Client: A lysine sits near the N terminus of my target, a bacterial ArsR family transcriptional regulator. How does my antibody Fv meet it?
Target: MNKGELRLVTFFKLLGDESKFKIVSALKNGEKCVCVIYKELGLDQTLVSHHLSALKKIGLINGRKTGRWVYYSLNKGAFKEIEDIYGDILGVKSMKEVQSINCADKD
Starting Fv: VH: EVQLVESGGGLVQPGGSLRLSCAASGFTLSDYDMHWVRQATGKGLEWVSGIDTGGSPSYPDSVKGRFTISRENAKNSLYLQMNSLRAGDTAVYYCARDDWTPLPPYQGNEVWGQGTTVTVSS VL: DIQMTQSPSTLSASVGDRVTITCRASQSVYKFLAWYQQKPGKAPKLLIYKASSLQSGVPSRFSGSGSGTEFTLTISSLQPDDFATYYCKQDLDGWTFGQGTKVEIK

The predicted pose of the binder on its target:
Amino acid sequence: MNKGELRLVTFFKLLGDESKFKIVSALKNGEKCVCVIYKELGLDQTLVSHHLSALKKIGLINGRKTGRWVYYSLNKGAFKEIEDIYGDILGVKSMKEVQSINCADKD
Amino acid sequence: EVQLVESGGGLVQPGGSLRLSCAASGFTLSDYDMHWVRQATGKGLEWVSGIDTGGSPSYPDSVKGRFTISRENAKNSLYLQMNSLRAGDTAVYYCARDDWTPLPPYQGNEVWGQGTTVTVSS
Amino acid sequence: DIQMTQSPSTLSASVGDRVTITCRASQSVYKFLAWYQQKPGKAPKLLIYKASSLQSGVPSRFSGSGSGTEFTLTISSLQPDDFATYYCKQDLDGWTFGQGTKVEIK
Repeated sequence: MNKGELRLVTFFKLLGDESKFKIVSALKNGEKCVCVIYKELGLDQTLVSHHLSALKKIGLINGRKTGRWVYYSLNKGAFKEIEDIYGDILGVKSMKEVQSINCADKD
Repeated sequence: EVQLVESGGGLVQPGGSLRLSCAASGFTLSDYDMHWVRQATGKGLEWVSGIDTGGSPSYPDSVKGRFTISRENAKNSLYLQMNSLRAGDTAVYYCARDDWTPLPPYQGNEVWGQGTTVTVSS
Repeated sequence: DIQMTQSPSTLSASVGDRVTITCRASQSVYKFLAWYQQKPGKAPKLLIYKASSLQSGVPSRFSGSGSGTEFTLTISSLQPDDFATYYCKQDLDGWTFGQGTKVEIK
């Protein structure tokens, strides 16, 4: 696999986790700190902090430090890159027309 | 310190063979994609081989079938076996660590050696 | 193989000029593109990775932009240390370098 394919696989592995998906969805409306995120989602604070660390490591979110707080936001450029890779590999416009084929071997 | 040191360059006749080595220090070589890049005097950079963390090699058409990249994890070293050498293979050969890793931390800083010179001449 | 075409091949400029170098890929490389500076007798120096990310220790007058097939390296105000040859490189699938752009004193 090339680097684009590996990035897409990593993205799916991360966002296949329901809690990480919910965190990303919550950040679509603007930056939030950990306390806002876990309260809005009804998730454990330690779990949310761990997921934010994982999402930041892969570059899907940014952290902005203000005093003793960190505000997280989506990395729009990273999501755009993933959208472009997805479109080329798995997007509907990249799919061939369905044509009937028959298996030659019954075993 | 993170460092790459190439060796094994020299003068060789057309049709001959040469093996280049690249010793890595300050990091585990098998955790990174690794590359060989060459540059003839007064010319541009040319990628000649890569090896991924799984050990899968890749080559451009210009050297495929003649060059073989390999690594020896016990020695933390990368190799380039060059066979059927031609005058056009004369260059400085660089070893480079890719700035991408497939494992956390995902950040890689690209690292280059100082190069080793290969001269193919009768 | 993915092909990379740089333009111009040679560029004459004065200190203080804004310099722009372009790089075109034969197919989309998304943001898997890097820019290098090379001076004679030295290994290439990474300037920009992931199309627009500035490498540590590189002056902020260097910037990169683009995605897909079209990319630019910009030097906002050319300095004496910036007279060198510049290369783009795709790293989506193997590596491919552009042919280089020599930036010379006018």

Consultant: That lysine, K3, forms salt bridges with VH D98 and VL D91, lies against VH W100 and VL F32, and shares a backbone hydrogen bond with VL L92. Nearby, VL Y30 rests on D84, I85 and D88. Every structure and binding outcome here is computed, not measured. Numbering is sequential along each chain, and residues without VH or VL belong to the target.

Client: What does a round with VL Y30Q in CDR-L1 and VL D91N in CDR-L3 do?

Consultant: It ranks lower than the parent, the best design so far. The replacements remove a ring that hydrogen-bonds to D88 and a charge paired with K3. No reliable pose emerges, so the new contacts are unknown and neither replacement can be singled out.

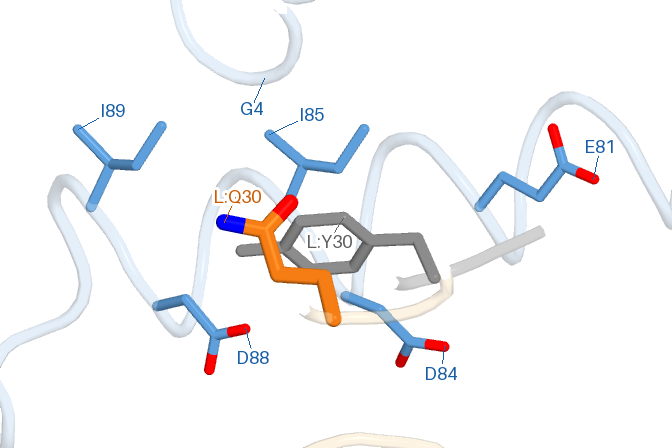
VL Y30Q near the target's D84, I85 and D88, with the old side chain gray, the new one orange and target residues blue. In every panel, a dashed line is a polar contact in that particular model; the text counts only contacts that most of the models share.

Client: And VL Y30F with VL L92Y, in CDR-L3?

Consultant: The pair is predicted to bind worse. VL F30 keeps the packing but lacks the hydroxyl that bonds to D88. VL Y92 retains the leucine's contacts with N2 and K3 and reaches G4, which VL F32 stops touching. Either change could be responsible.

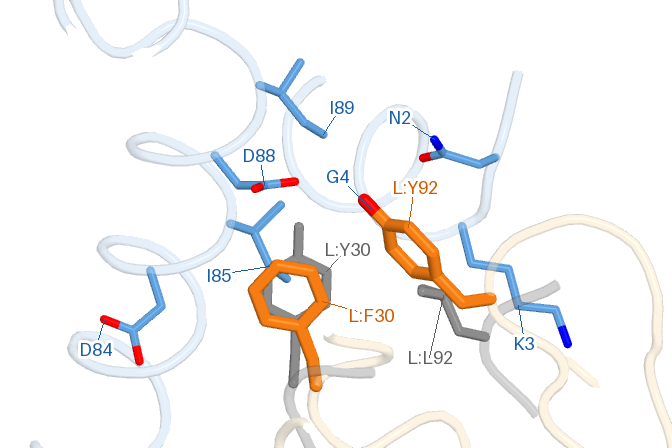
VL Y30F and VL L92Y with N2, K3, G4, D84, I85 and D88.

Client: What about VL L92F alone?

Consultant: That also ranks lower. The backbone bond to K3 survives, but again the new ring meets G4 and VL F32 loses it. I infer that an aromatic here competes with its neighbor for space.

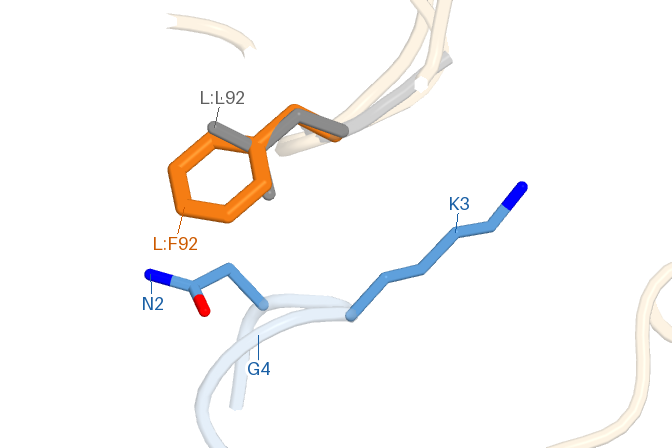
VL L92F beside N2, K3 and G4.

Client: How does VH D99E, in CDR-H3, compare?

Consultant: It ranks about the same, and the parent stays. Neither acid holds a steady contact with the target, so the extra methylene has little to act on.

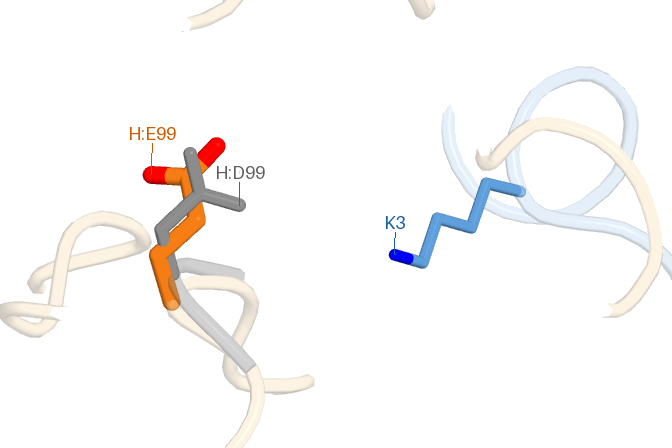
VH D99E with the target's K3.

Client: And VL F32R, in CDR-L1?

Consultant: Predicted binding is far worse. The phenylalanine lies against K3 and G4, whereas the arginine design has no dependable pose. A flat, nonpolar ring plausibly suits the lysine's hydrocarbon stem and the exposed backbone at glycine better than a flexible, positive side chain does.

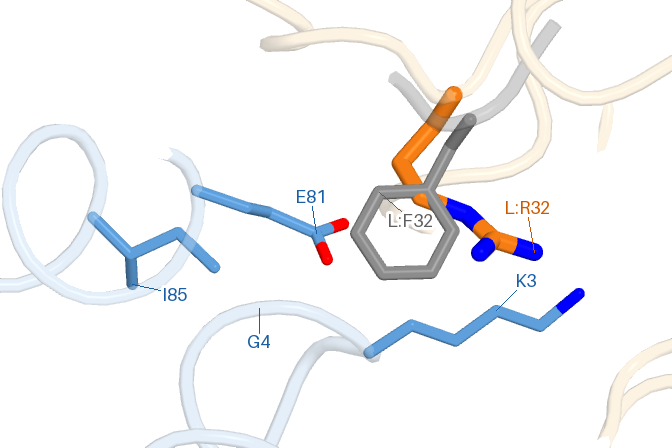
VL F32R near K3, G4, E81 and I85.

Client: What happens with VH L103W in CDR-H3, together with VL D91S?

Consultant: This design ranks higher and becomes the parent. The leucine has no lasting contact, but VH W103 packs against R7, T10, F11, L14, I58, L60, A78 and I82, and hydrogen-bonds to T10 and the backbone of R7. VH P102, VH P105 and VL F32 also gain contact with R7. VL S91 trades the K3 salt bridge for a backbone hydrogen bond. Covering a largely hydrophobic patch with an indole is an attractive explanation, though the two replacements are not separated.

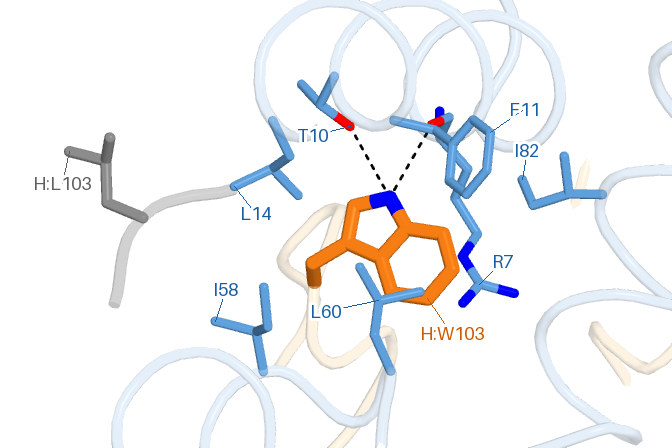
VH L103W among R7, T10, F11, L14 and I58, with the old binder overlaid on the new pose.

Client: How does VL Y30I fare on that parent?

Consultant: It ranks about level and is not kept. Isoleucine still packs against D84, I85 and D88 but cannot hydrogen-bond to D88. VL S28 takes up that bond and VL K31 pairs with D84, while VH W103 loses L14 and VL F32 moves from R7 to I85. The gains and losses seem to cancel.

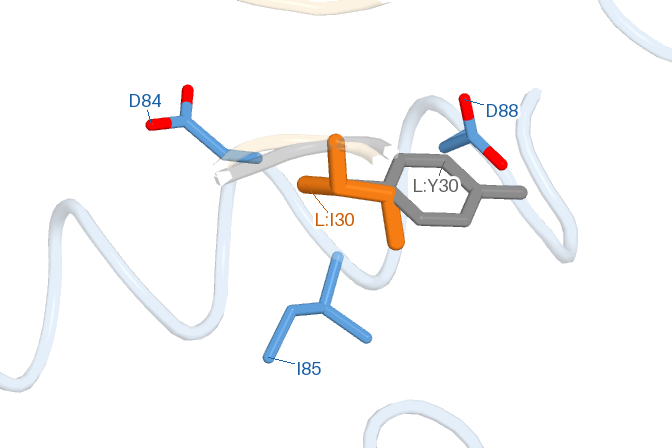
VL Y30I beside D84, I85 and D88, with the old binder overlaid on the new pose.

Client: Suppose VH W103L comes with VL L92I?

Consultant: The result ranks far lower. Leucine touches only I58, giving up the indole's broad packing and hydrogen bonds, and VH P102 and VH P105 let go of R7. VL I92 keeps the old contacts and adds G4. The contacts point toward the missing tryptophan, although the isoleucine may contribute.

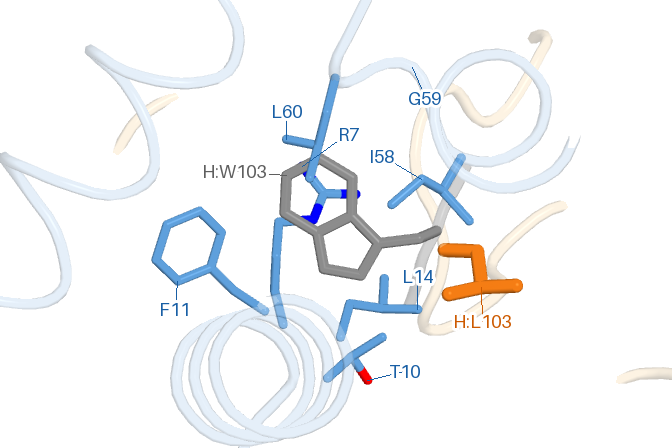
VH W103L with R7, T10, F11, L14, I58 and L60.

Client: And the next residue along CDR-H3, with VH P104Q?

Consultant: It is predicted to bind better, so it is carried forward. The proline touches I58, whereas glutamine lies against K57 and leaves I58 to VH P105. VH W103 now sits on T10, K13 and L14, and VL Y30 gains E81, although backbone hydrogen bonds between CDR-H3 and R7 disappear. Removing proline's constraint may let the loop settle differently.

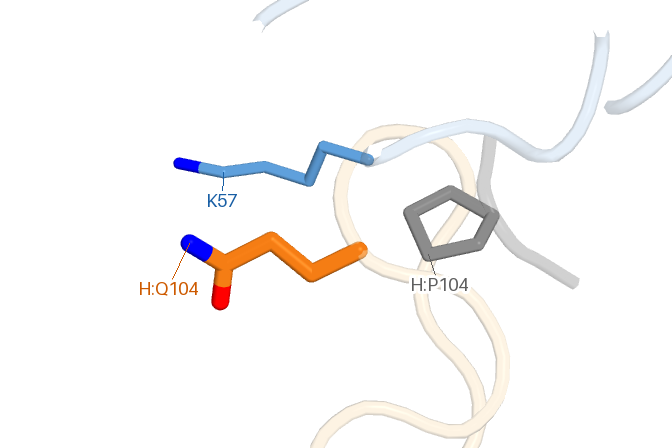
VH P104Q beside K57, with the old binder overlaid on the new pose.

Client: What of VH W103F plus VL L92I?

Consultant: They rank far lower. Phenylalanine keeps T10 but loses K13 and L14, while VL I92 matches the leucine's contacts. A smaller ring apparently cannot span this patch, though both rounds that remove the tryptophan also carry VL L92I, leaving its share uncertain.

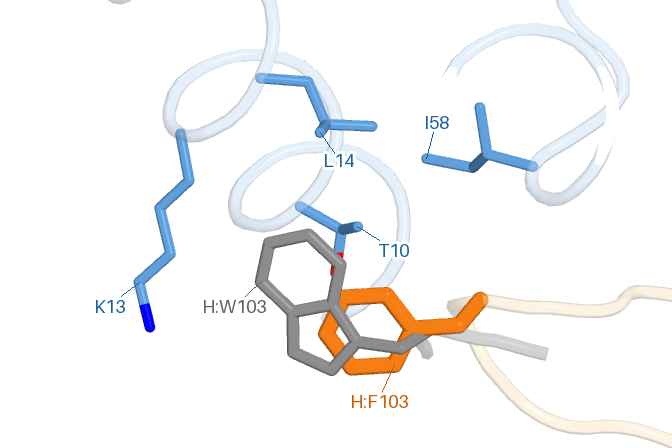
VH W103F with T10, K13, L14 and I58.

Client: How about VH D33G in CDR-H1 with VL Y30R?

Consultant: That combination is predicted to bind worse. VH position 33 has no stable contact either way. VL R30 forms a salt bridge with D88 but loses E81, and VH W103 slips off T10 and K13 as neighboring prolines regain R7. Matching the acidic patch's charge does not appear to offset the other changes.

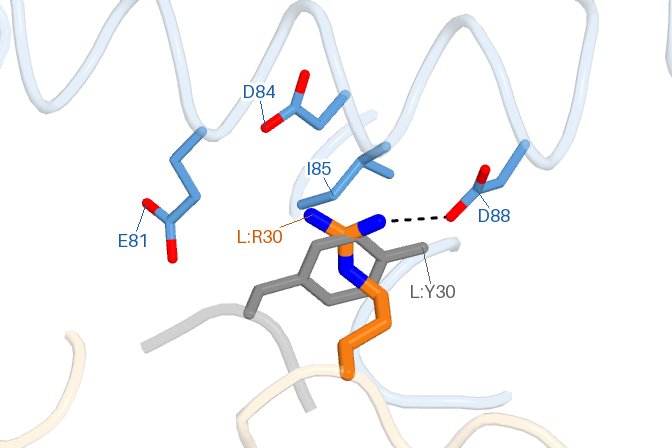
VL Y30R near E81, D84, I85 and D88.

Client: And VH Q107Y, in CDR-H3, with VL F32Q?

Consultant: The design ranks far lower and has no trustworthy pose. In the parent, VH Q107 lies against K57 and hydrogen-bonds to its backbone, while VL F32 covers K3 and G4. Both edges of the interface change at once, so either could account for the drop.

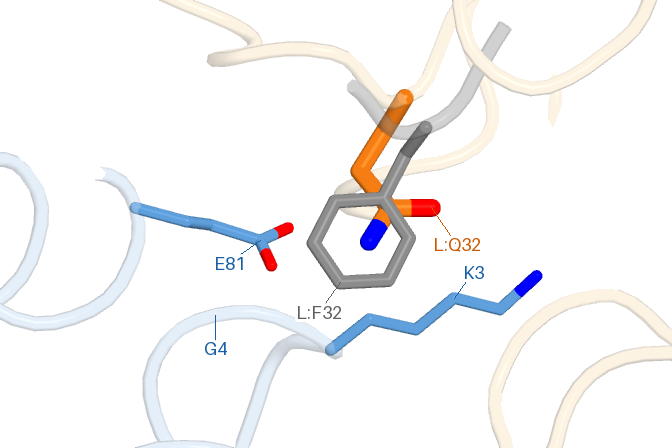
VL F32Q near K3, G4 and E81.

Client: What do the CDR-H3 replacements VH W100E and VH Q107W give?

Consultant: Worse predicted binding. Glutamate makes a salt bridge with K3 in place of the tryptophan's packing on K3 and L6. VH W107 finds no steady contact, forfeiting the hold on K57, and VH W103 loses K13. An exposed ion pair may be poor compensation for those losses.

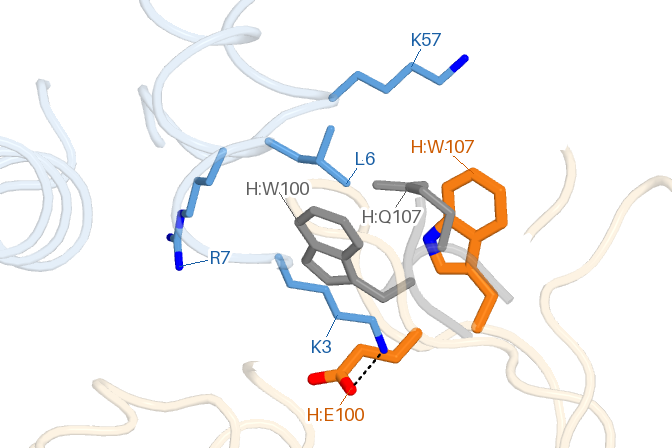
VH W100E and VH Q107W with K3, L6, R7 and K57.

Client: And VH P102T, in the same loop?

Consultant: It ranks lower. Proline packs against L6, while threonine exchanges that for a backbone hydrogen bond to T10. The proline's nonpolar contact, or its shaping of the loop, is probably worth more.

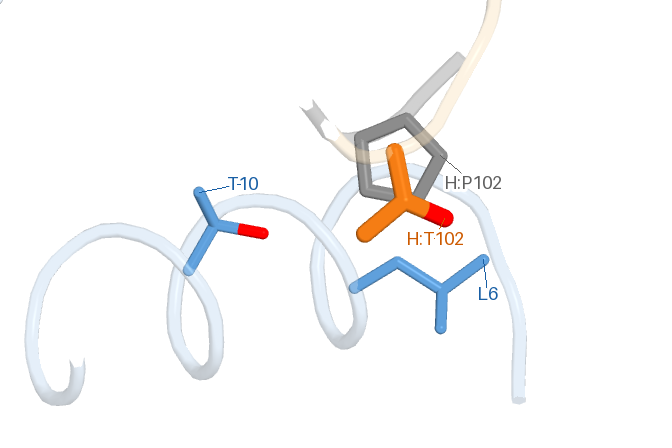
VH P102T beside L6 and T10.

Client: What about VH N109G, toward the end of CDR-H3?

Consultant: This ranks higher and becomes the parent. Neither residue steadily touches the target, so the contacts do not explain the gain. Glycine might ease the loop's backbone geometry, but that is conjecture.

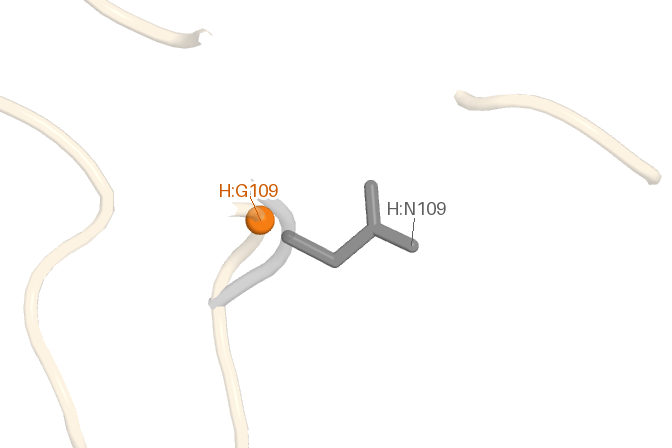
VH N109G, with no target residue close enough to draw.

Client: How do VL K31N in CDR-L1 and VL D93Y in CDR-L3 do?

Consultant: Together they are predicted to bind worse. The lysine's backbone hydrogen bond with E81 gives way to simple packing, and VL Y30 loses E81 too. VL Y93 touches N2 just as the aspartate does. A looser hold on E81 is a possible cause, though neither replacement is isolated.

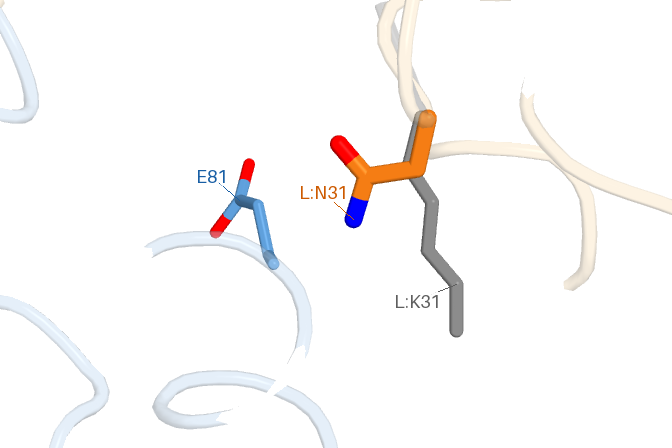
VL K31N beside E81.

Client: And VH W100Y by itself?

Consultant: It ranks lower. In this parent the tryptophan spans K3, L6 and R7, whereas tyrosine reaches only K3. The indole's breadth, beyond simply being aromatic, seems to matter on this helix face.

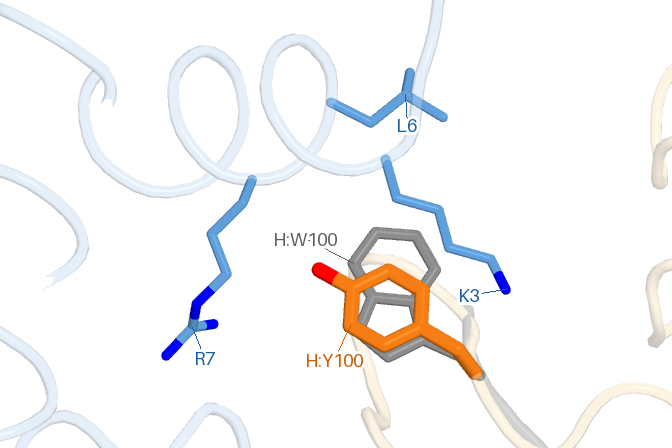
VH W100Y with K3, L6 and R7.

Client: What comes of VH Q104V with VL F32T?

Consultant: They rank far lower. Short, branched side chains replace the glutamine on K57 and the ring on K3 and G4, and no convincing pose remains. The effects cannot be separated, but every replacement of VL F32 coincides with a large drop.

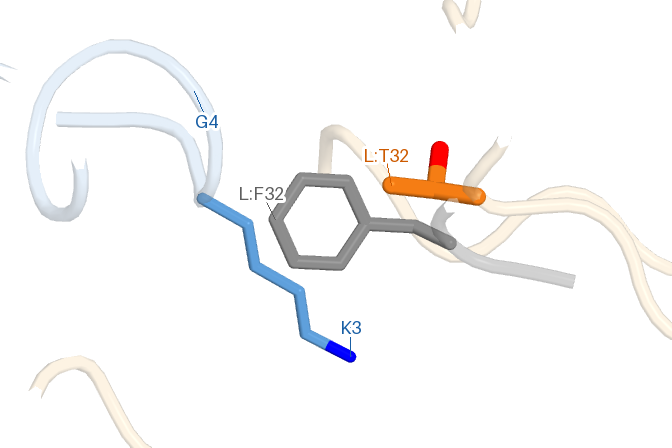
VL F32T beside K3 and G4.

Client: Which design is best overall?

Consultant: The one carrying VH L103W, VH P104Q, VH N109G and VL D91S. It is predicted to bind far better than the start, with moderate confidence in the modelled interface.
Final Fv: VH: EVQLVESGGGLVQPGGSLRLSCAASGFTLSDYDMHWVRQATGKGLEWVSGIDTGGSPSYPDSVKGRFTISRENAKNSLYLQMNSLRAGDTAVYYCARDDWTPWQPYQGGEVWGQGTTVTVSS VL: DIQMTQSPSTLSASVGDRVTITCRASQSVYKFLAWYQQKPGKAPKLLIYKASSLQSGVPSRFSGSGSGTEFTLTISSLQPDDFATYYCKQSLDGWTFGQGTKVEIK

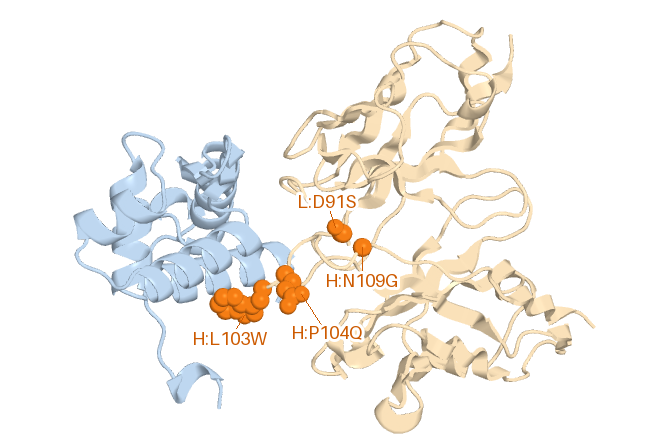
The whole final complex, with the target pale blue, the binder pale orange and side chains that differ from the start as orange spheres.

Client: So what does this target want from a binder?

Consultant: The predictions favor broad rings along its N-terminal helix: VL F32 on K3 and G4, VH W100 across K3, L6 and R7, and VH W103 across T10, K13 and L14, with VH P102 against L6. K3 also takes a salt bridge from VH D98 and backbone hydrogen bonds from VL S91 and VL L92.

At one edge, they favor glutamines at VH 104 and 107 against K57, with VH P105 on I58 and, away from the target, glycine at VH 109. At the other, VL K31 holds E81, and VL position 30 suits a side chain that packs along D84, I85 and D88, with tyrosine and isoleucine ranking alike.

They argue against shrinking either tryptophan, making VL F32 polar, or putting an aromatic at VL 92. Designs that trade packing for a new salt bridge or hydrogen bond also tend to rank lower, so preserve the covered surface first.